Side-chain swaps in a nanobody against a DUF4314 domain protein

The target, a DUF4314 domain-containing protein from Spirochaetota: MDYECDSTLAELKKRFPAGALVELVKMEDGDSPPMGAKGEVLHVDALGTVHVLWETGSTLGIIPSVDEIRLVSEAQGGGNG

The starting nanobody: QVQLQESGGGLVQSGGSLRLSCAASRNDIIIYRMGWYRQAPGNQRELVASIYPDGFPSYVDSVKGRFTISRDIAENTVYLQMNSLNPEDTAVYYCKGSVVENGKRQSYWGKGTQVTVSS

This is the structural model for those sequences.
Amino acid sequence: MDYECDSTLAELKKRFPAGALVELVKMEDGDSPPMGAKGEVLHVDALGTVHVLWETGSTLGIIPSVDEIRLVSEAQGGGNG
Amino acid sequence: QVQLQESGGGLVQSGGSLRLSCAASRNDIIIYRMGWYRQAPGNQRELVASIYPDGFPSYVDSVKGRFTISRDIAENTVYLQMNSLNPEDTAVYYCKGSVVENGKRQSYWGKGTQVTVSS
């Protein structure tokens, strides 16, 4: 795991850092949050799973080869940073 | 195809302990997430605990501090150590494993093992 000089893993960690807000686009799992659910990235593990705390309370992780999330554009809500 | 087999259920007195085990029929594939769910009569099946290969666990609030999930990655086996059991823990406990097959997520369930906690 630590031996992987994996540019894909590094790109995932860069794109989905802890705290990033994401939206669920595709996941075919009976325990999936609804499509469109929002979540906060917890971390990306060594296998490339993106761990997310979903608004539903689920922590079901994203497997990028088969699931899809998108970054939620951070809108400046209400003008209070 | 992956088959999951639970063991370790039974009847135990309140305050007691049980250890559940769930073994996958194969150890030549990555099971990205293994977990335990439970269903009491009249209730929906609920997640109890889950664990990823890196040891990242999740627990429902009602079992935190009492239950511990762990797994043996090489044997594709997951365990649930259940301590300080109370009658509210009575349920059928199901093992679930998630894999990627043919470019798709696939989940497999065990048949379930009964846990009964007497007062």

The site mixed target strands (Leu42, His43, Asp45, Thr49, His51) with loops bearing hydrophobic residues (Leu47, Leu60, Ile63, Val66) and acids (Asp29, Asp31, Asp67). The binder's CDR2 lay mainly on the strands, CDR1 met Leu60 and Ile63, and CDR3 reached the acids. Numbering is sequential along each chain, with no antibody scheme.

Every structure and binding verdict here came from computation rather than experiment. Each variant was built on, and compared with, the best design so far, the incumbent.

Variant 1. For V100M, we'd expect weaker binding than the incumbent's. In CDR3, Val100 had rested against target Ile63 and Val66. Methionine gave no reliable binding pose, perhaps because its long, flexible chain suited that patch less than a compact one.

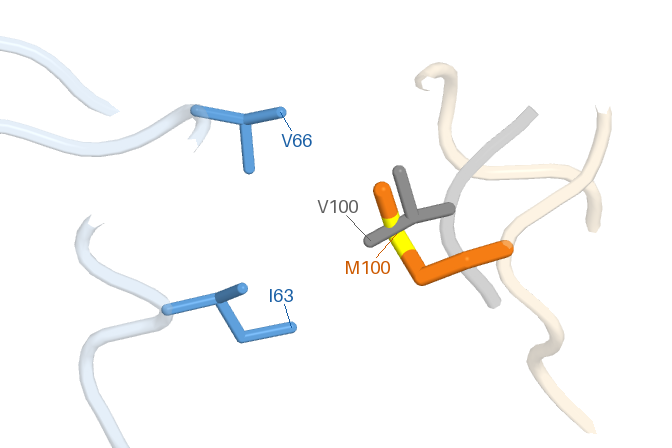
V100M beside target Ile63 and Val66, with the old side chain gray, the new one orange and target residues blue. The close-ups each come from a single predicted structure, whose polar contacts are dashed; the text follows the consensus of the predictions, so the two can differ.

Variant 2. Against the incumbent, Y32S was predicted to make a poorer binder. The CDR1 tyrosine had covered target Ile63, which serine only grazed. Binder Arg105 also lost its contacts with target Met27, Gly61 and Ile63, so the ring may have steadied neighboring interactions.

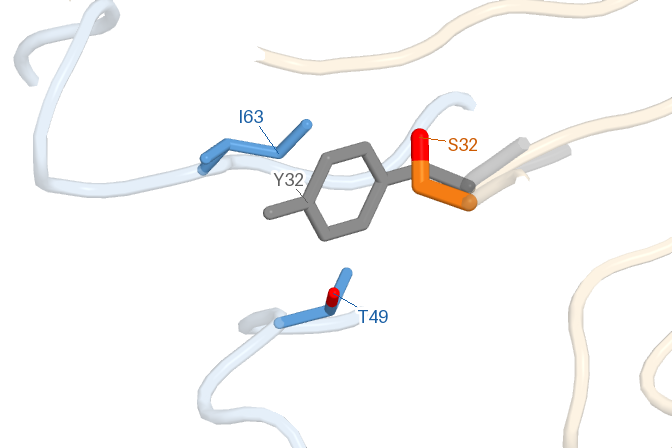
Y32S with target Thr49 and Ile63.

Variant 3. Y52L with F56L probably left the binder holding on far less tightly, as modelled. In CDR2, Tyr52 had lain against target Thr49 and His51 and hydrogen-bonded to the Gly61 backbone, while Phe56 covered target Leu42, His43 and His51. Leucine offers neither a flat ring nor a hydroxyl, and no dependable pose emerged.

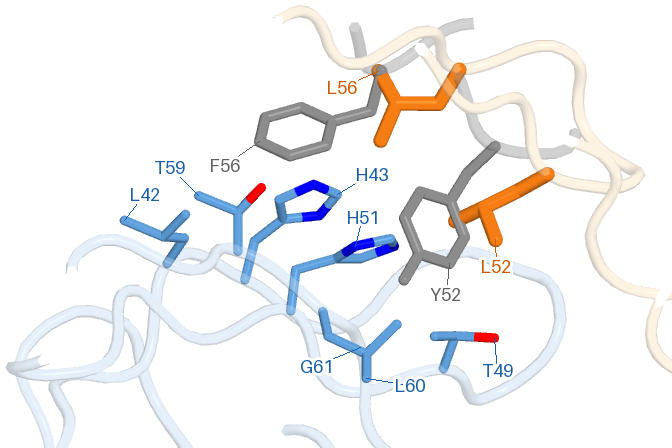
Y52L and F56L near target His43, Thr49, His51 and Gly61.

Variant 4. Looking at Y52A with S58N, the predicted verdict was strongly unfavorable. Alanine removed the ring and hydroxyl, and asparagine replaced the CDR2 serine that hydrogen-bonded to target Thr59. The complex could not be placed confidently, and the two effects were inseparable.

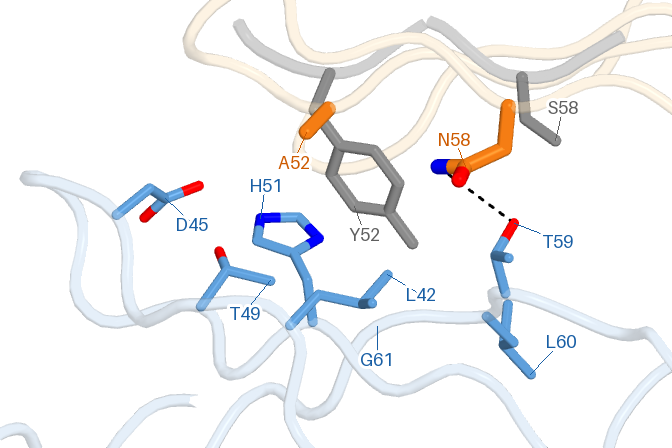
Y52A and S58N near target Thr49, His51, Thr59 and Gly61.

Variant 5. My read on P57T was a predicted gain in affinity, and it became the incumbent. Neither residue at this CDR2 position kept steady contact with the target, but neighboring Phe56 now reached target Thr59. Removing proline's backbone constraint may have let that ring settle better.

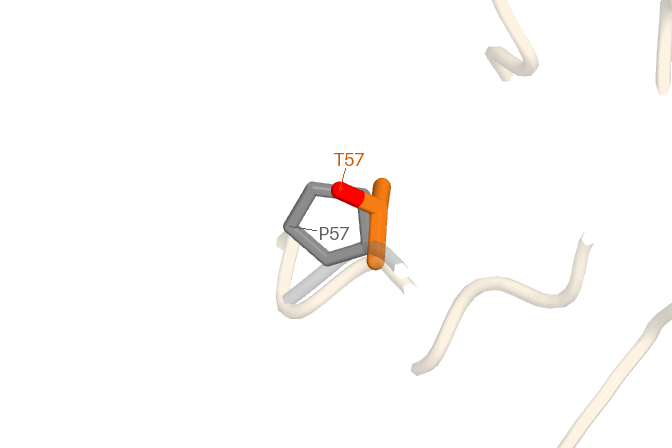
P57T, with no target residue close enough to draw.

Variant 6. With F56L, the modelled hold on the target loosened. Of target Leu42, His43, His51 and Thr59, leucine kept only His51, and binder Ser58 lost its hydrogen bond to Thr59. Gains elsewhere, including a salt bridge from binder Arg33 to target Asp31, apparently could not replace the broad ring.

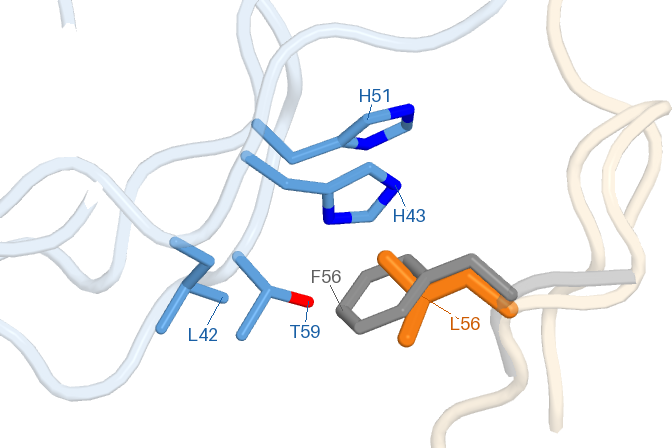
F56L with target Leu42, His43, His51 and Thr59.

Variant 7. For G103D with S107R, both in CDR3, we'd expect weaker binding. Position 103 only brushed target Val66 either way. Arg107 leaned on target Asp29 without forming a salt bridge, giving up serine's hydrogen bond. That loss, or adding an acid near an acidic surface, could have been responsible.

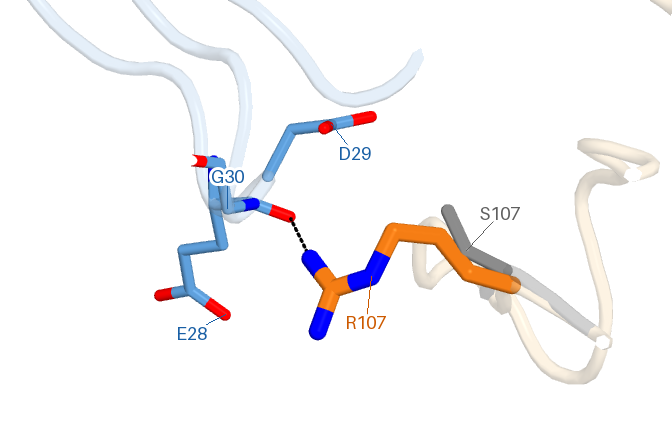
S107R near target Glu28, Asp29 and Gly30.

Variant 8. I30R, P53L and Q106R together were predicted to make a much poorer binder. CDR1's Ile30 had touched target Leu47, whereas arginine did not, and binder Phe56 slipped off target Thr59. Position 53 stayed on Leu47, and 106 remained out of contact. The lost hydrophobic contact was a plausible, unproven cause.

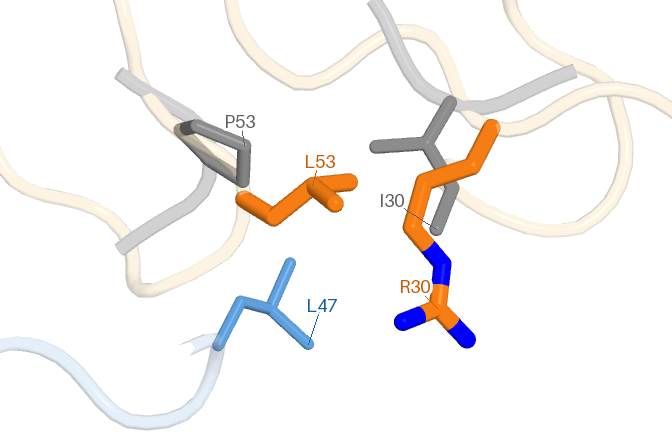
P53L and I30R around target Leu47.

Variant 9. Y32T probably left the binder attached less tightly, by prediction. Like serine, threonine scarcely reached target Ile63. No other contacts were lost this time, which suggested that tyrosine's bulk mattered in itself.

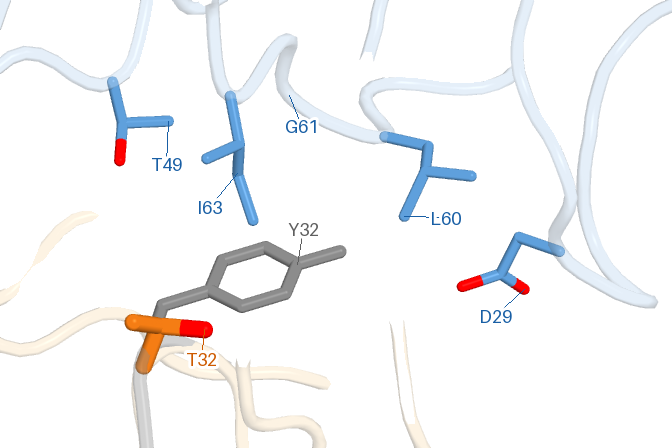
Y32T near target Leu60, Gly61 and Ile63.

Variant 10. For Y52L, K104Q and S107T, the computed verdict was strongly unfavorable, with no trustworthy pose. Lys104 had only skimmed target Glu28 and Val66, and Ser107 had hydrogen-bonded to target Asp29. Tyr52's ring and backbone hydrogen bond were my main suspects, given variants 3 and 4.

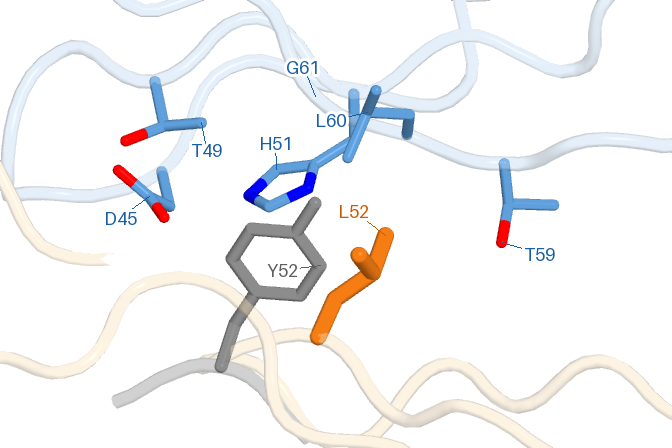
Y52L near target Thr49, His51 and Gly61.

Variant 11. I read P53L, T57P and N102G as a large predicted loss in affinity. Leu53 stayed on target Leu47, and positions 57 and 102 made no steady contact. With proline back, binder Phe56 left target Thr59, mirroring variant 5. Binder Val100 also lost target Val66.

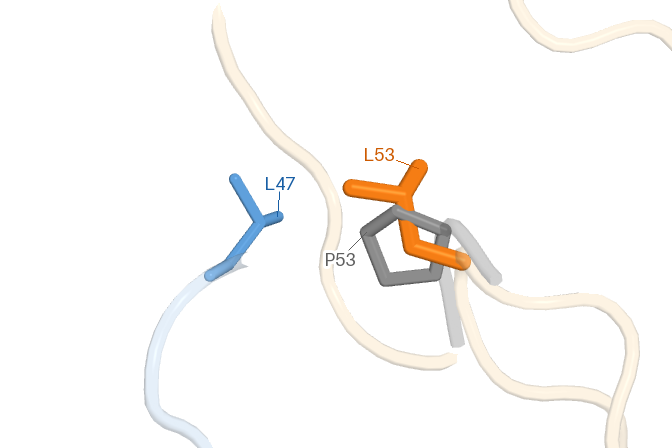
P53L beside target Leu47.

Variant 12. With P53L, D54T and K96S, the modelled hold tightened, and all three were carried forward. In CDR2, Asp54 had hydrogen-bonded to target His43 but sat beside the like-charged Asp45. Threonine instead hydrogen-bonded to Asp45 and joined Leu53 against target Leu47. Ser96 gave up CDR3 salt bridges to target Asp29 and Asp31, while binder Arg105 gained contact with target Asp67. Relief of repulsion was a likely contributor, though no swap was isolated.

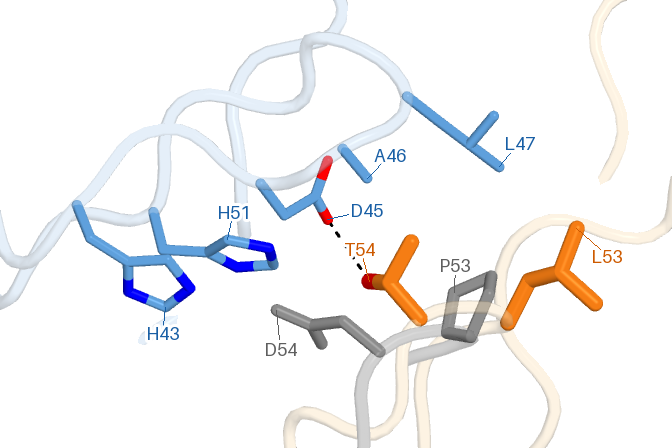
D54T and P53L near target His43, Asp45 and Leu47.

Variant 13. For I29V with Q106R, we'd expect binding on par with the incumbent's, which stayed. Neither the CDR1 nor the CDR3 position engaged the target steadily, before or after. That made Q106R a less likely culprit in variant 8.

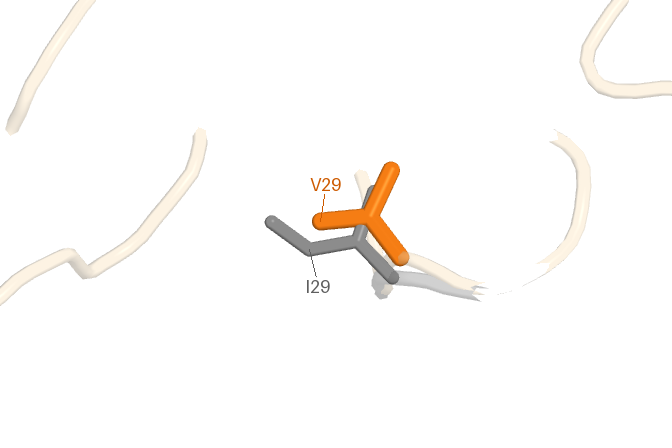
I29V, with no target residue near enough to show.

Variant 14. R33H with T54H was predicted to make a far poorer binder, with no credible pose. CDR1's Arg33 had lain along target Leu60, and Thr54 had fitted against target Asp45 and Leu47. Histidine may have been too short for the first spot or too bulky for the second.

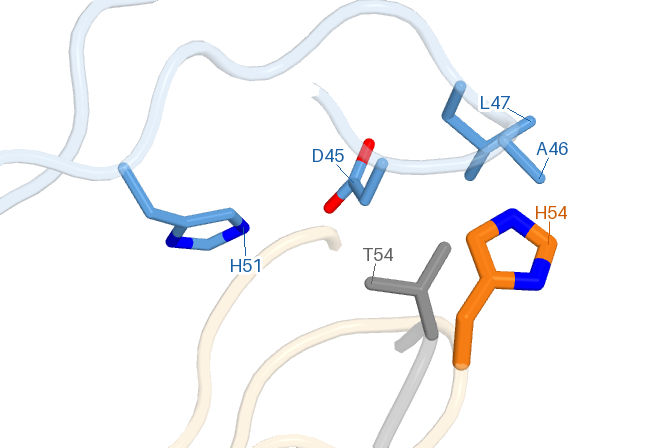
T54H laid onto the earlier design's pose, near target Asp45 and Leu47.

Variant 15. R33K with F56D probably left binding far looser, the model finding no reliable pose. Lysine kept the charge of the arginine beside target Leu60, but aspartate replaced Phe56's broad contact with a small acid near target Asp45. Since even leucine had cost something there, that swap looked suspect.

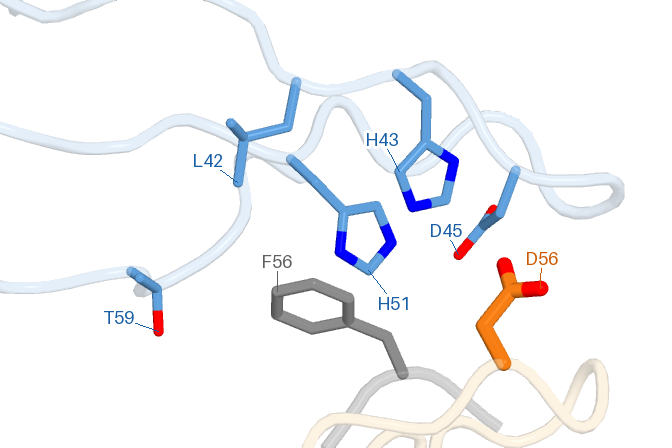
F56D near target Leu42, His43, Asp45 and His51.

Variant 16. Looking at L53I with G103S, the predicted verdict was favorable, and the pair joined the incumbent. Ile53 touched target Leu47 less than leucine had, and position 103 still just grazed target Val66. The contacts did not explain the gain.

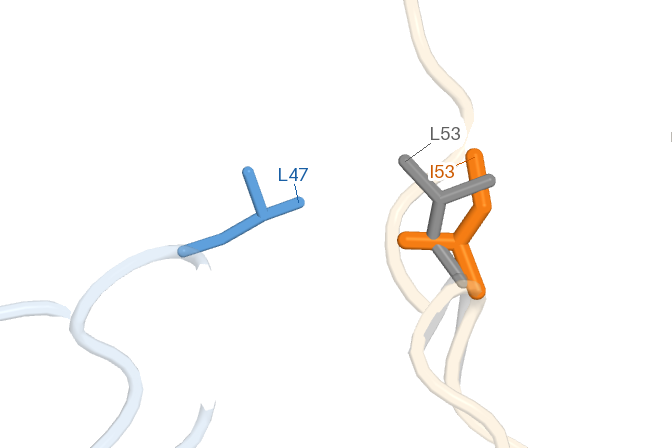
L53I beside target Leu47.

Variant 17. My read on R33T with K104G was a large predicted affinity loss, again without a dependable pose. Threonine lacked Arg33's reach toward target Leu60. Lys104 had only brushed target Val66, although glycine could also have made CDR3 floppier.

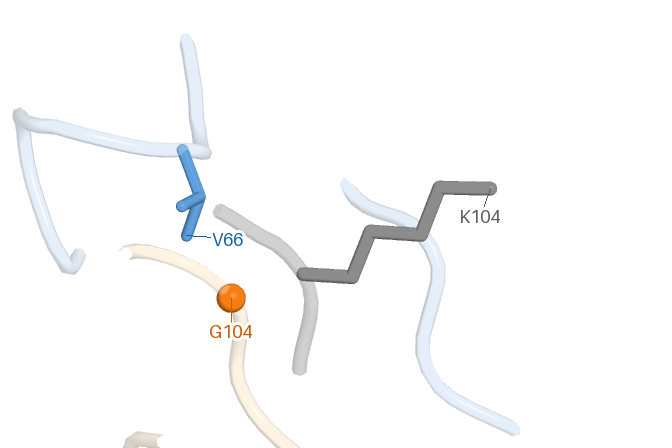
K104G laid onto the earlier design's pose, near target Val66.

Variant 18. With Y52H and T54S, the modelled hold loosened sharply and no convincing pose remained. Histidine kept a ring but perhaps could not match tyrosine's reach to target Gly61. Serine kept a hydroxyl but dropped the methyl group of the threonine lying against target Asp45 and Leu47.

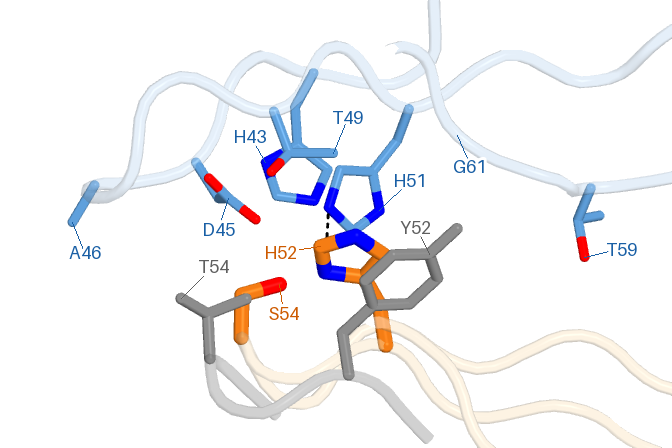
Y52H and T54S near target Asp45, Thr49, His51 and Gly61.

Variant 19. For T54D, S96K and S103Y, we'd expect much weaker binding. Asp54 regained its hydrogen bond to target His43 but again crowded the like-charged Asp45. Lys96 bridged to target Asp31, Ile53 sat closer on target Leu47, and Tyr103 still only skimmed target Val66. The result fitted the repulsion idea from variant 12, without isolating it.

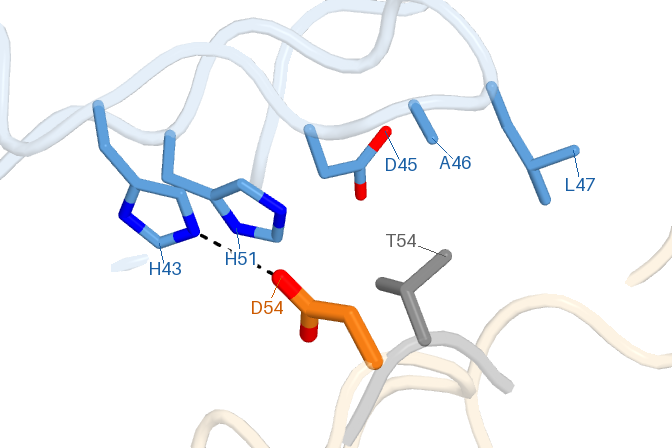
T54D near target His43, Asp45 and Leu47.

The best design was variant 16, carrying P53I, D54T, P57T, K96S and G103S. It had a confidently modelled interface and was predicted to bind far better than the start.

Its sequence: QVQLQESGGGLVQSGGSLRLSCAASRNDIIIYRMGWYRQAPGNQRELVASIYITGFTSYVDSVKGRFTISRDIAENTVYLQMNSLNPEDTAVYYCSGSVVENSKRQSYWGKGTQVTVSS

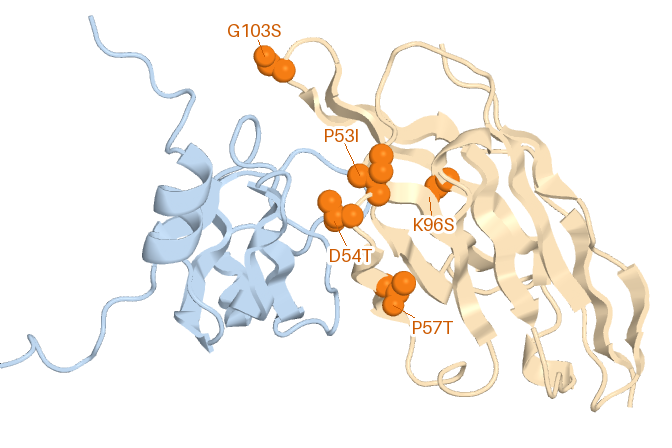
The final complex, with the target pale blue, the binder pale orange and side chains differing from the start as orange spheres.

The predictions favor aromatic cover: binder Tyr32 on target Ile63, Phe56 across target Leu42, His43, His51 and Thr59, and Tyr52 on target Thr49 and His51 with a hydrogen bond to Gly61. They also favor a neutral hydrogen-bonding residue such as threonine at binder 54, facing target Asp45, and threonine over proline at 57.

Binder Arg33 on target Leu60 looks worth keeping, although it, like Tyr52, was only ever changed alongside other residues. Binder Arg105 (bridging target Asp29 and Asp67), Tyr37 (bonding to target Asp31) and Ser58 (bonding to target Thr59) also carried the final interface, but none was tested alone.

The predictions argue against shrinking the aromatics, putting an acid beside target Asp45, or using methionine at binder 100. Nor do they reward every salt bridge, since the best design did without those of Lys96.